Client: The site on this archelosaur beta-microseminoprotein is mostly β-strand, with backbone groups that need hydrogen-bond partners and greasy side chains set among charged ones. How can an 85-residue minibinder satisfy all of that?

The target is: MGPVSHSKSLKCFENLKITMGCVENRKLYHFGVVWKTKDCFRCECQPRAMICCSLVFRPTKYDRENCIAMFHKKSCSMRVVWKSDPQEPCNVFAGVG

The starting binder is: MSLKEKIKELYKEEKGIKSDVEVKLEVSLIESGGEPFLRYNITFEFETPDGVEVIDEMRVVVPASKPLSPEEMIESIKKVLKSLQ

Consultant: It lays its third strand along the target's M50 to S54, pairing backbone with backbone. Its second helix covers the target's I51 and C53, and glutamates meet the target's R48 and R64. All structures and binding outcomes here are computer predictions, not measurements.

Client: How does V61I/V62P in the binder alter recognition of the target?

Consultant: Predicted recognition worsens sharply, and no reliable bound arrangement emerges. In strand 3, V61 pairs with the target's M50 backbone and V62 rests against its A49. Proline lacks an amide hydrogen and distorts strands, making it the likelier culprit, though the changes come together.

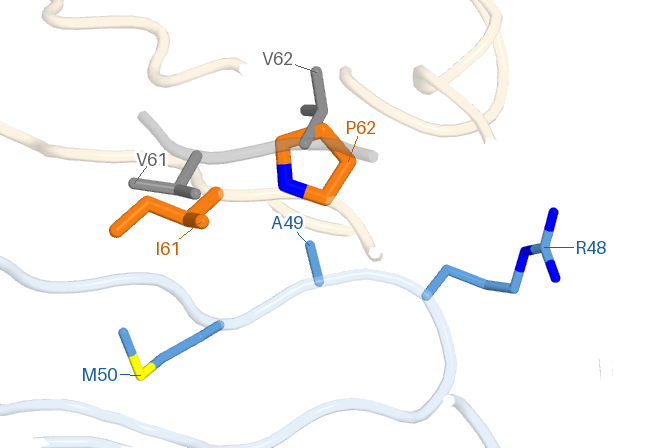
V61I/V62P near the target's R48, A49 and M50, with old side chains gray, new ones orange and target residues blue. Dashes in these pictures mark polar contacts in a single prediction; the discussion ignores those that don't recur across predictions.

Client: Does V54F/L68V leave binding unchanged?

Consultant: No, predicted binding goes down, with no dependable placement. V54 in strand 3 only grazes the target's R58, while L68, in a loop, leans on its R48. Phenylalanine may crowd the first spot, or valine may fall short at the second.

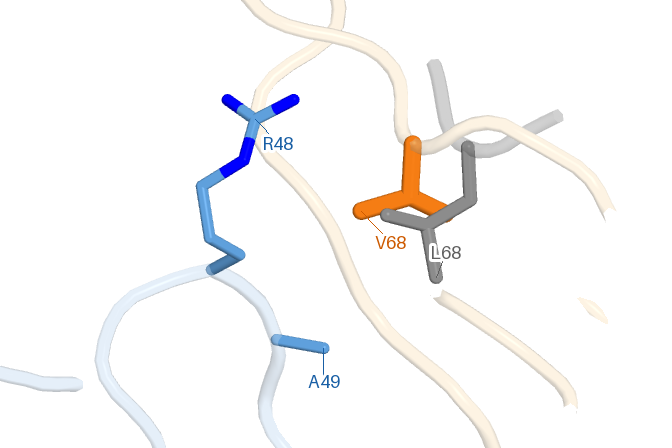
L68V beside the target's R48 and A49.

Client: How would E72Y/V80W change the interaction?

Consultant: It is predicted to weaken it greatly, leaving the docking uncertain. Both positions lie in helix 2. Tyrosine cannot replace E72's salt bridge to the target's R48, and tryptophan may be too large where V80 meets the target's I51.

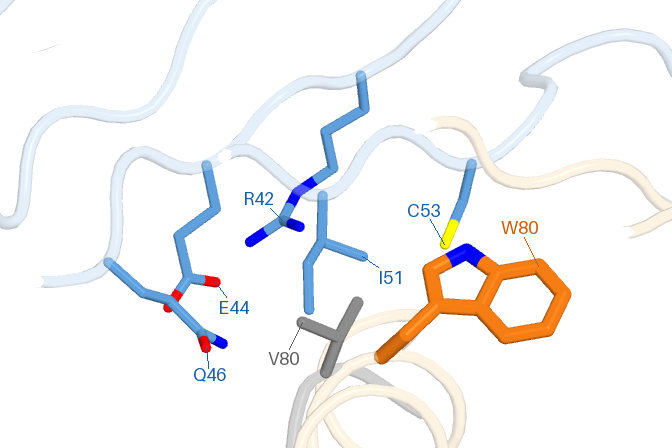
V80W laid onto the earlier pose, among the target's R42, E44, Q46, I51 and C53.

Client: Does the E53R/I55V/L68R variant bind more tightly than the starting design?

Consultant: No; predicted binding is far weaker, with no trustworthy complex. E53 in strand 3 forms a salt bridge with the target's R64, I55 touches its V96, and L68 its R48. The variant puts arginines where the binder meets arginines, so repulsion is plausible, and valine offers less nonpolar surface.

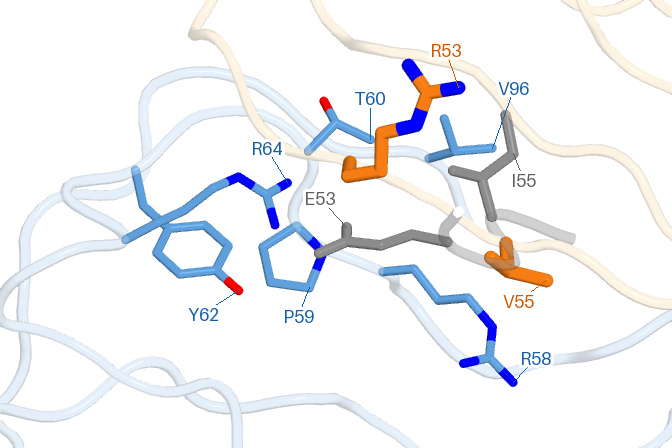
I55V and E53R laid onto the earlier pose, near the target's R58, T60, R64 and V96.

Client: Is R59E/P63D/S83R likely to be harmful?

Consultant: No, it is predicted to be about neutral. In strand 3, E59 keeps the backbone bond to the target's C52 but loses arginine's salt bridge to D39 and its packing against F41 and C52. The binder's D63 makes no lasting contact. In helix 2, R83 gains a salt bridge to the target's E44, which may offset the loss.

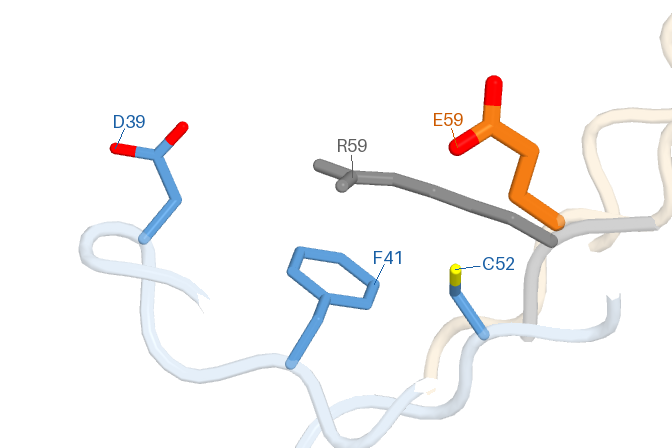
R59E beside the target's D39, F41 and C52.

Client: How does V54L alter recognition?

Consultant: Predicted recognition worsens. Leucine presses against the target's R58, which valine only brushes, but the binder shifts and its D56 leaves the target's V96. Extra bulk here seems to cost more in fit than it gains in contact.

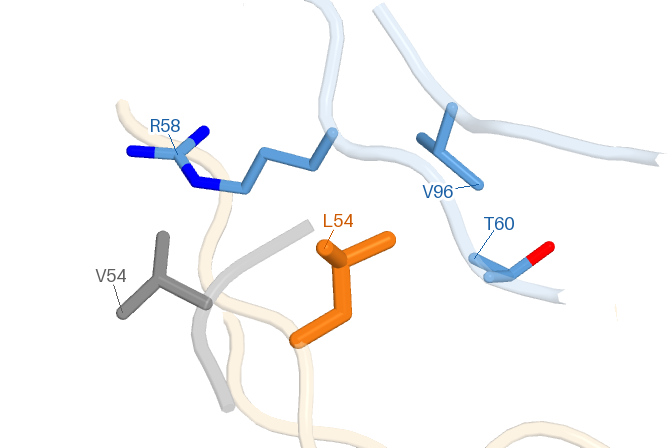
V54L with the target's R58, T60 and V96.

Client: Does V61F leave binding unchanged?

Consultant: No, predicted binding goes up, and this variant becomes the current lead. Phenylalanine keeps the backbone pairing and side-chain contact with the target's M50, and its broad ring probably suits that flexible, sulfur-bearing partner. The binder's S76 and S83 also gain hydrogen bonds to the target's Q46 and R42, although R59 and V62 lose some packing.

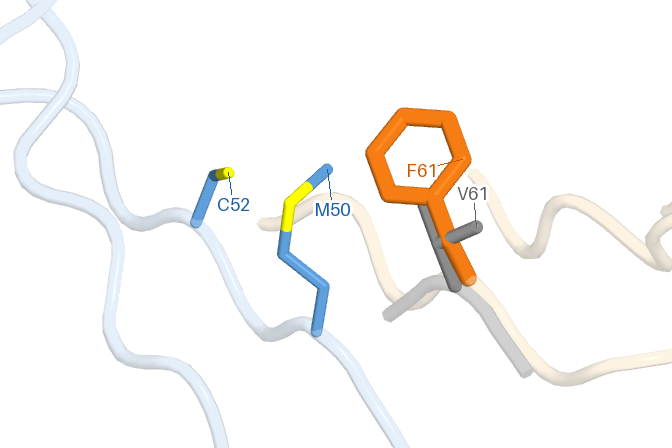
V61F beside the target's M50 and C52.

Client: How would L68I change the interaction?

Consultant: It is predicted to weaken it. Leucine lies against the target's R48, whereas isoleucine only skims R48 and A49. The two are equal in size, so shape probably matters: isoleucine branches nearer the backbone, as valine does.

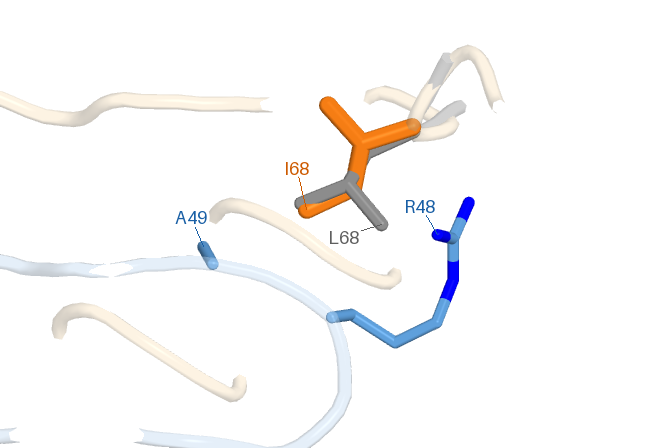
L68I next to the target's R48 and A49.

Client: Does R59E alone bind more tightly than the current lead?

Consultant: No; predicted binding is weaker. The backbone bond to the target's C52 survives, but the D39 salt bridge and F41 contact go, and new contacts elsewhere do not make up for them. An acid probably sits poorly near the target's D39, which fits the idea that its companions compensate in the earlier triple variant.

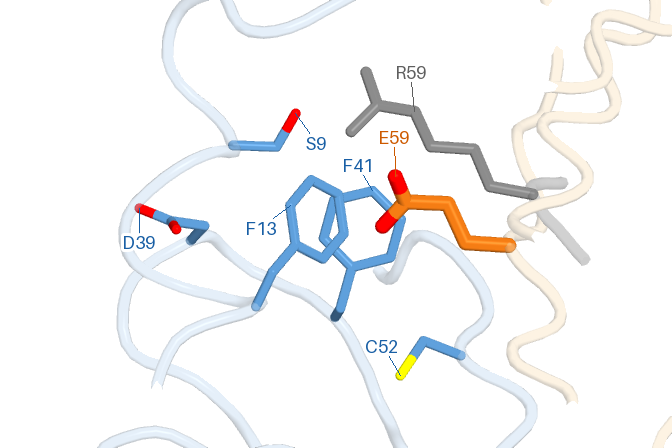
R59E with the target's S9, F13, D39, F41 and C52.

Client: Is V62I/L84M likely to be harmful?

Consultant: No, it is predicted to be beneficial, and both changes join the current lead. I62 merely grazes the target's R48 and A49, as valine does. M84, in helix 2, meets the target's R42 and C53 like leucine, perhaps fitting more flexibly. Elsewhere, the binder's D50 gains a salt bridge to the target's R64, and M58 reaches its I51. Neither change can take sole credit.

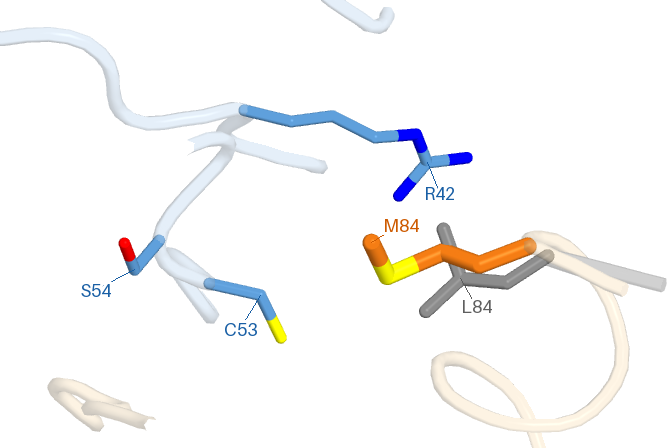
L84M near the target's R42, C53 and S54.

Client: How does T48Q/E72W/V80K alter recognition?

Consultant: Predicted recognition worsens severely, and the binder finds no convincing seat. The variant alters T48's loop contact with the target's R64, removes E72's bridge to its R48, and puts a charge where V80 covers its I51. The target's nearby E44 might welcome lysine, but evidently nothing rescues the combination.

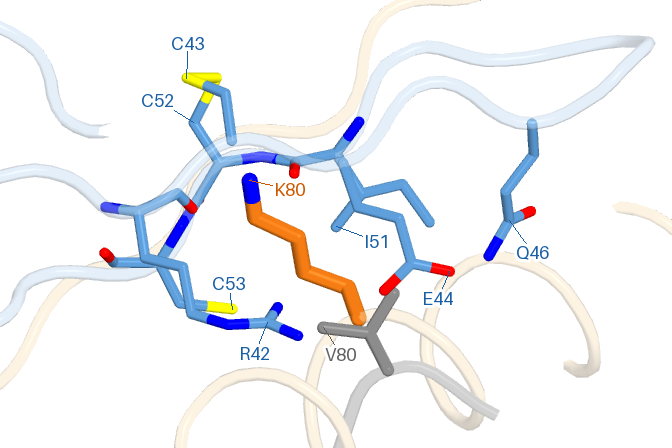
V80K laid onto the earlier pose, near the target's R42, E44, Q46, I51 and C53.

Client: Does D56E leave binding unchanged?

Consultant: No, predicted binding goes down. In strand 3, aspartate lightly touches the target's S54, R58 and V96; glutamate only brushes its G97. The binder's E53 now engages the target's F93 to G95, while T48, D50 and E53 all lose the target's R64. That looks like a poor exchange.

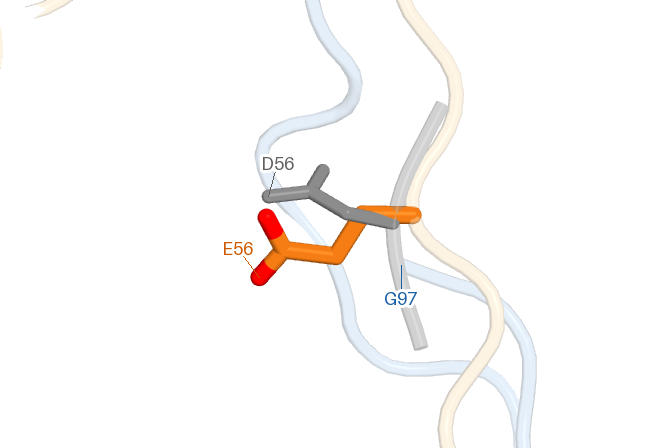
D56E near the target's G97, with the old binder laid onto the new pose.

Client: How would S32E change the interaction?

Consultant: By prediction, it likely wouldn't change it. Serine in strand 1 has no consistent target partner, and glutamate only just reaches the target's V23. The current lead stands.

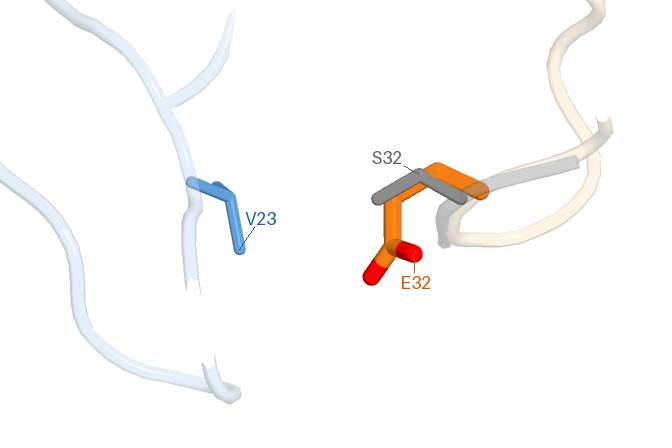
S32E beside the target's V23.

Client: Does the E35I/M84L variant bind more tightly than the current lead?

Consultant: No; predicted binding is far weaker. Position 35, in strand 2, stays clear of the target, and leucine still meets the target's R42 and C53. The binder's D50 loses its bridge to the target's R64, and S83 its hydrogen bond to the target's E44. Earlier leads tolerate L84, so these contacts hardly explain so large a drop.

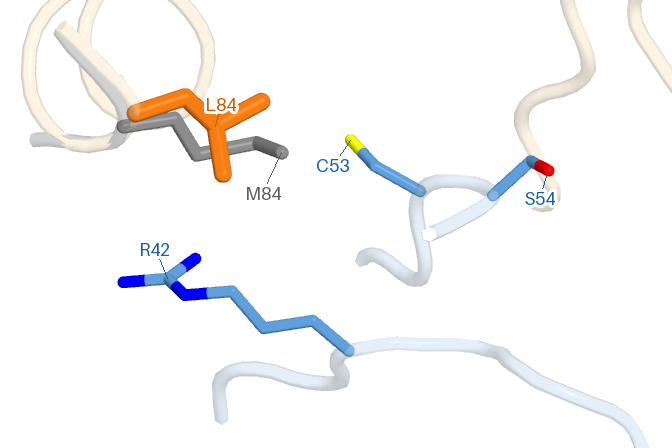
M84L near the target's R42, C53 and S54.

Client: Is S32E/D56G/I62V likely to be harmful?

Consultant: No, it is predicted to be beneficial, and all three are carried forward. E32 now rests on the target's V23, G56 gives up aspartate's faint contacts, and the restored V62 remains peripheral. The binder's K15 gains a hydrogen bond to the target's G97 backbone, and I17 meets its V96. Since S32E alone looks neutral, glycine making room is an appealing but unproven explanation.

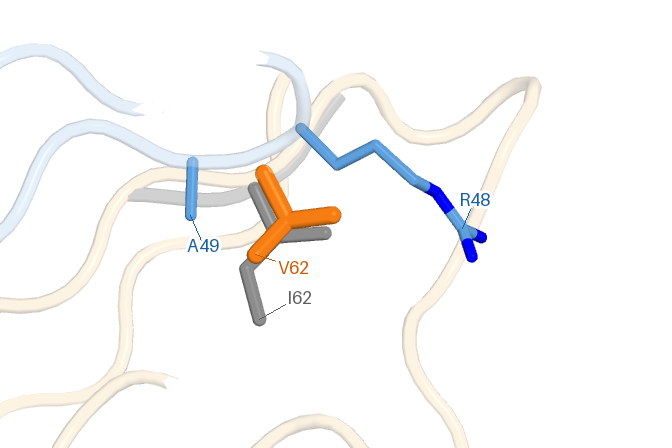
I62V beside the target's R48 and A49.

Client: How does R59I/K79E alter recognition?

Consultant: Predicted recognition is essentially unchanged, so neither change is kept. Isoleucine loses the bridge to the target's D39 but, unlike glutamate, retains contact with F41, along with the C52 backbone bond. E79 in helix 2 approaches the target's like-charged E44. New contacts, including the binder's E32 and F37 with the target's M1 and G2, may balance these costs.

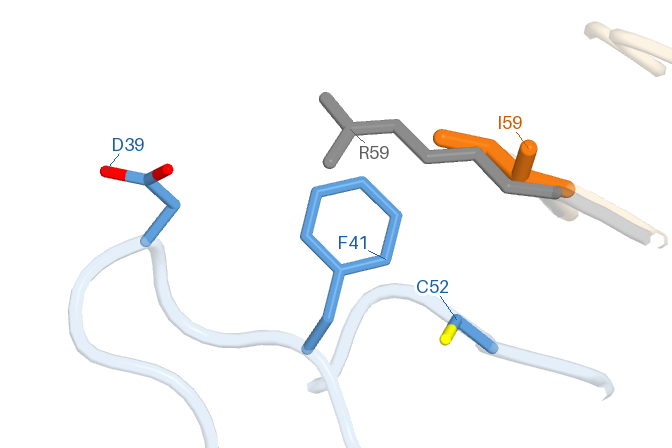
R59I with the target's D39, F41 and C52.

Client: Does E26M leave binding unchanged?

Consultant: Yes, predicted binding is about the same, and the current lead stays. Neither side chain at this strand 1 position holds any contact with the target.

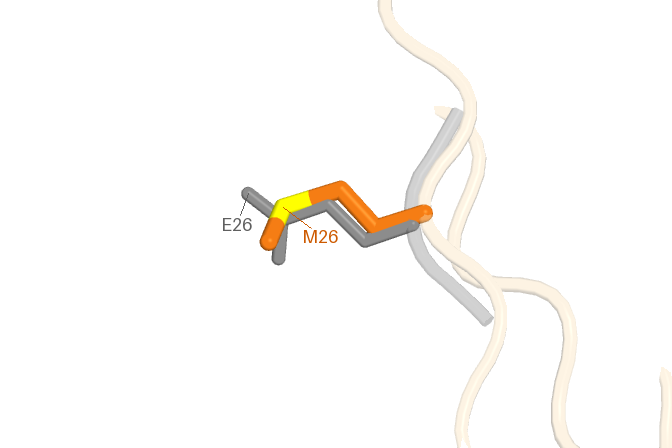
E26M, with no target residue close enough to be drawn.

Client: Which design comes out best?

Consultant: The one carrying S32E/D56G/V61F/L84M, with a confidently modelled interface and far better predicted binding than the start.

Its sequence is: MSLKEKIKELYKEEKGIKSDVEVKLEVSLIEEGGEPFLRYNITFEFETPDGVEVIGEMRVFVPASKPLSPEEMIESIKKVLKSMQ

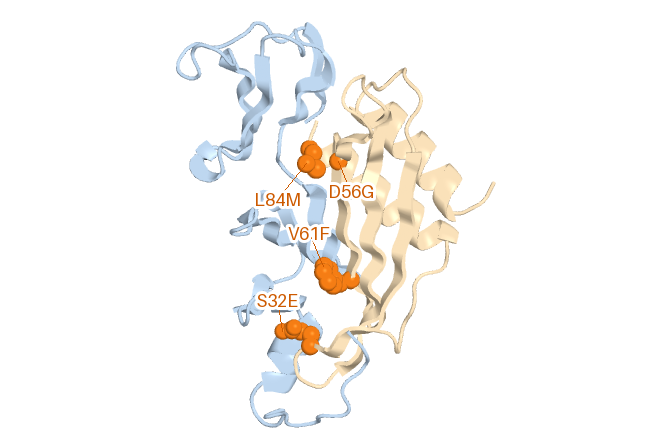
The final complex, with the target pale blue, the binder pale orange and side chains that differ from the start as orange spheres.

Client: What does this target want from a binder?

Consultant: The predictions favor an unbroken strand whose positions 57, 59 and 61 pair with the target's S54, C52 and M50. Position 61 does well with an aromatic ring, and 59 with a side chain that covers the target's F41, such as arginine, which also reaches its D39.

They favor acids at binder positions 50 and 53 for the target's R64, and glutamate at 72 with leucine at 68 for its R48. In helix 2, the best design covers the target's I51 and C53 with V80 and M84, while S76 and S83 supply hydrogen bonds. It also has glycine at 56, though only as part of a combination.

They disfavor extra bulk at binder position 54, glutamate at 56 or 59, and early branching at 68. On evidence from combined changes only, they also warn against proline in the pairing strand, positive charges facing the target's arginines, and large or charged side chains at 80.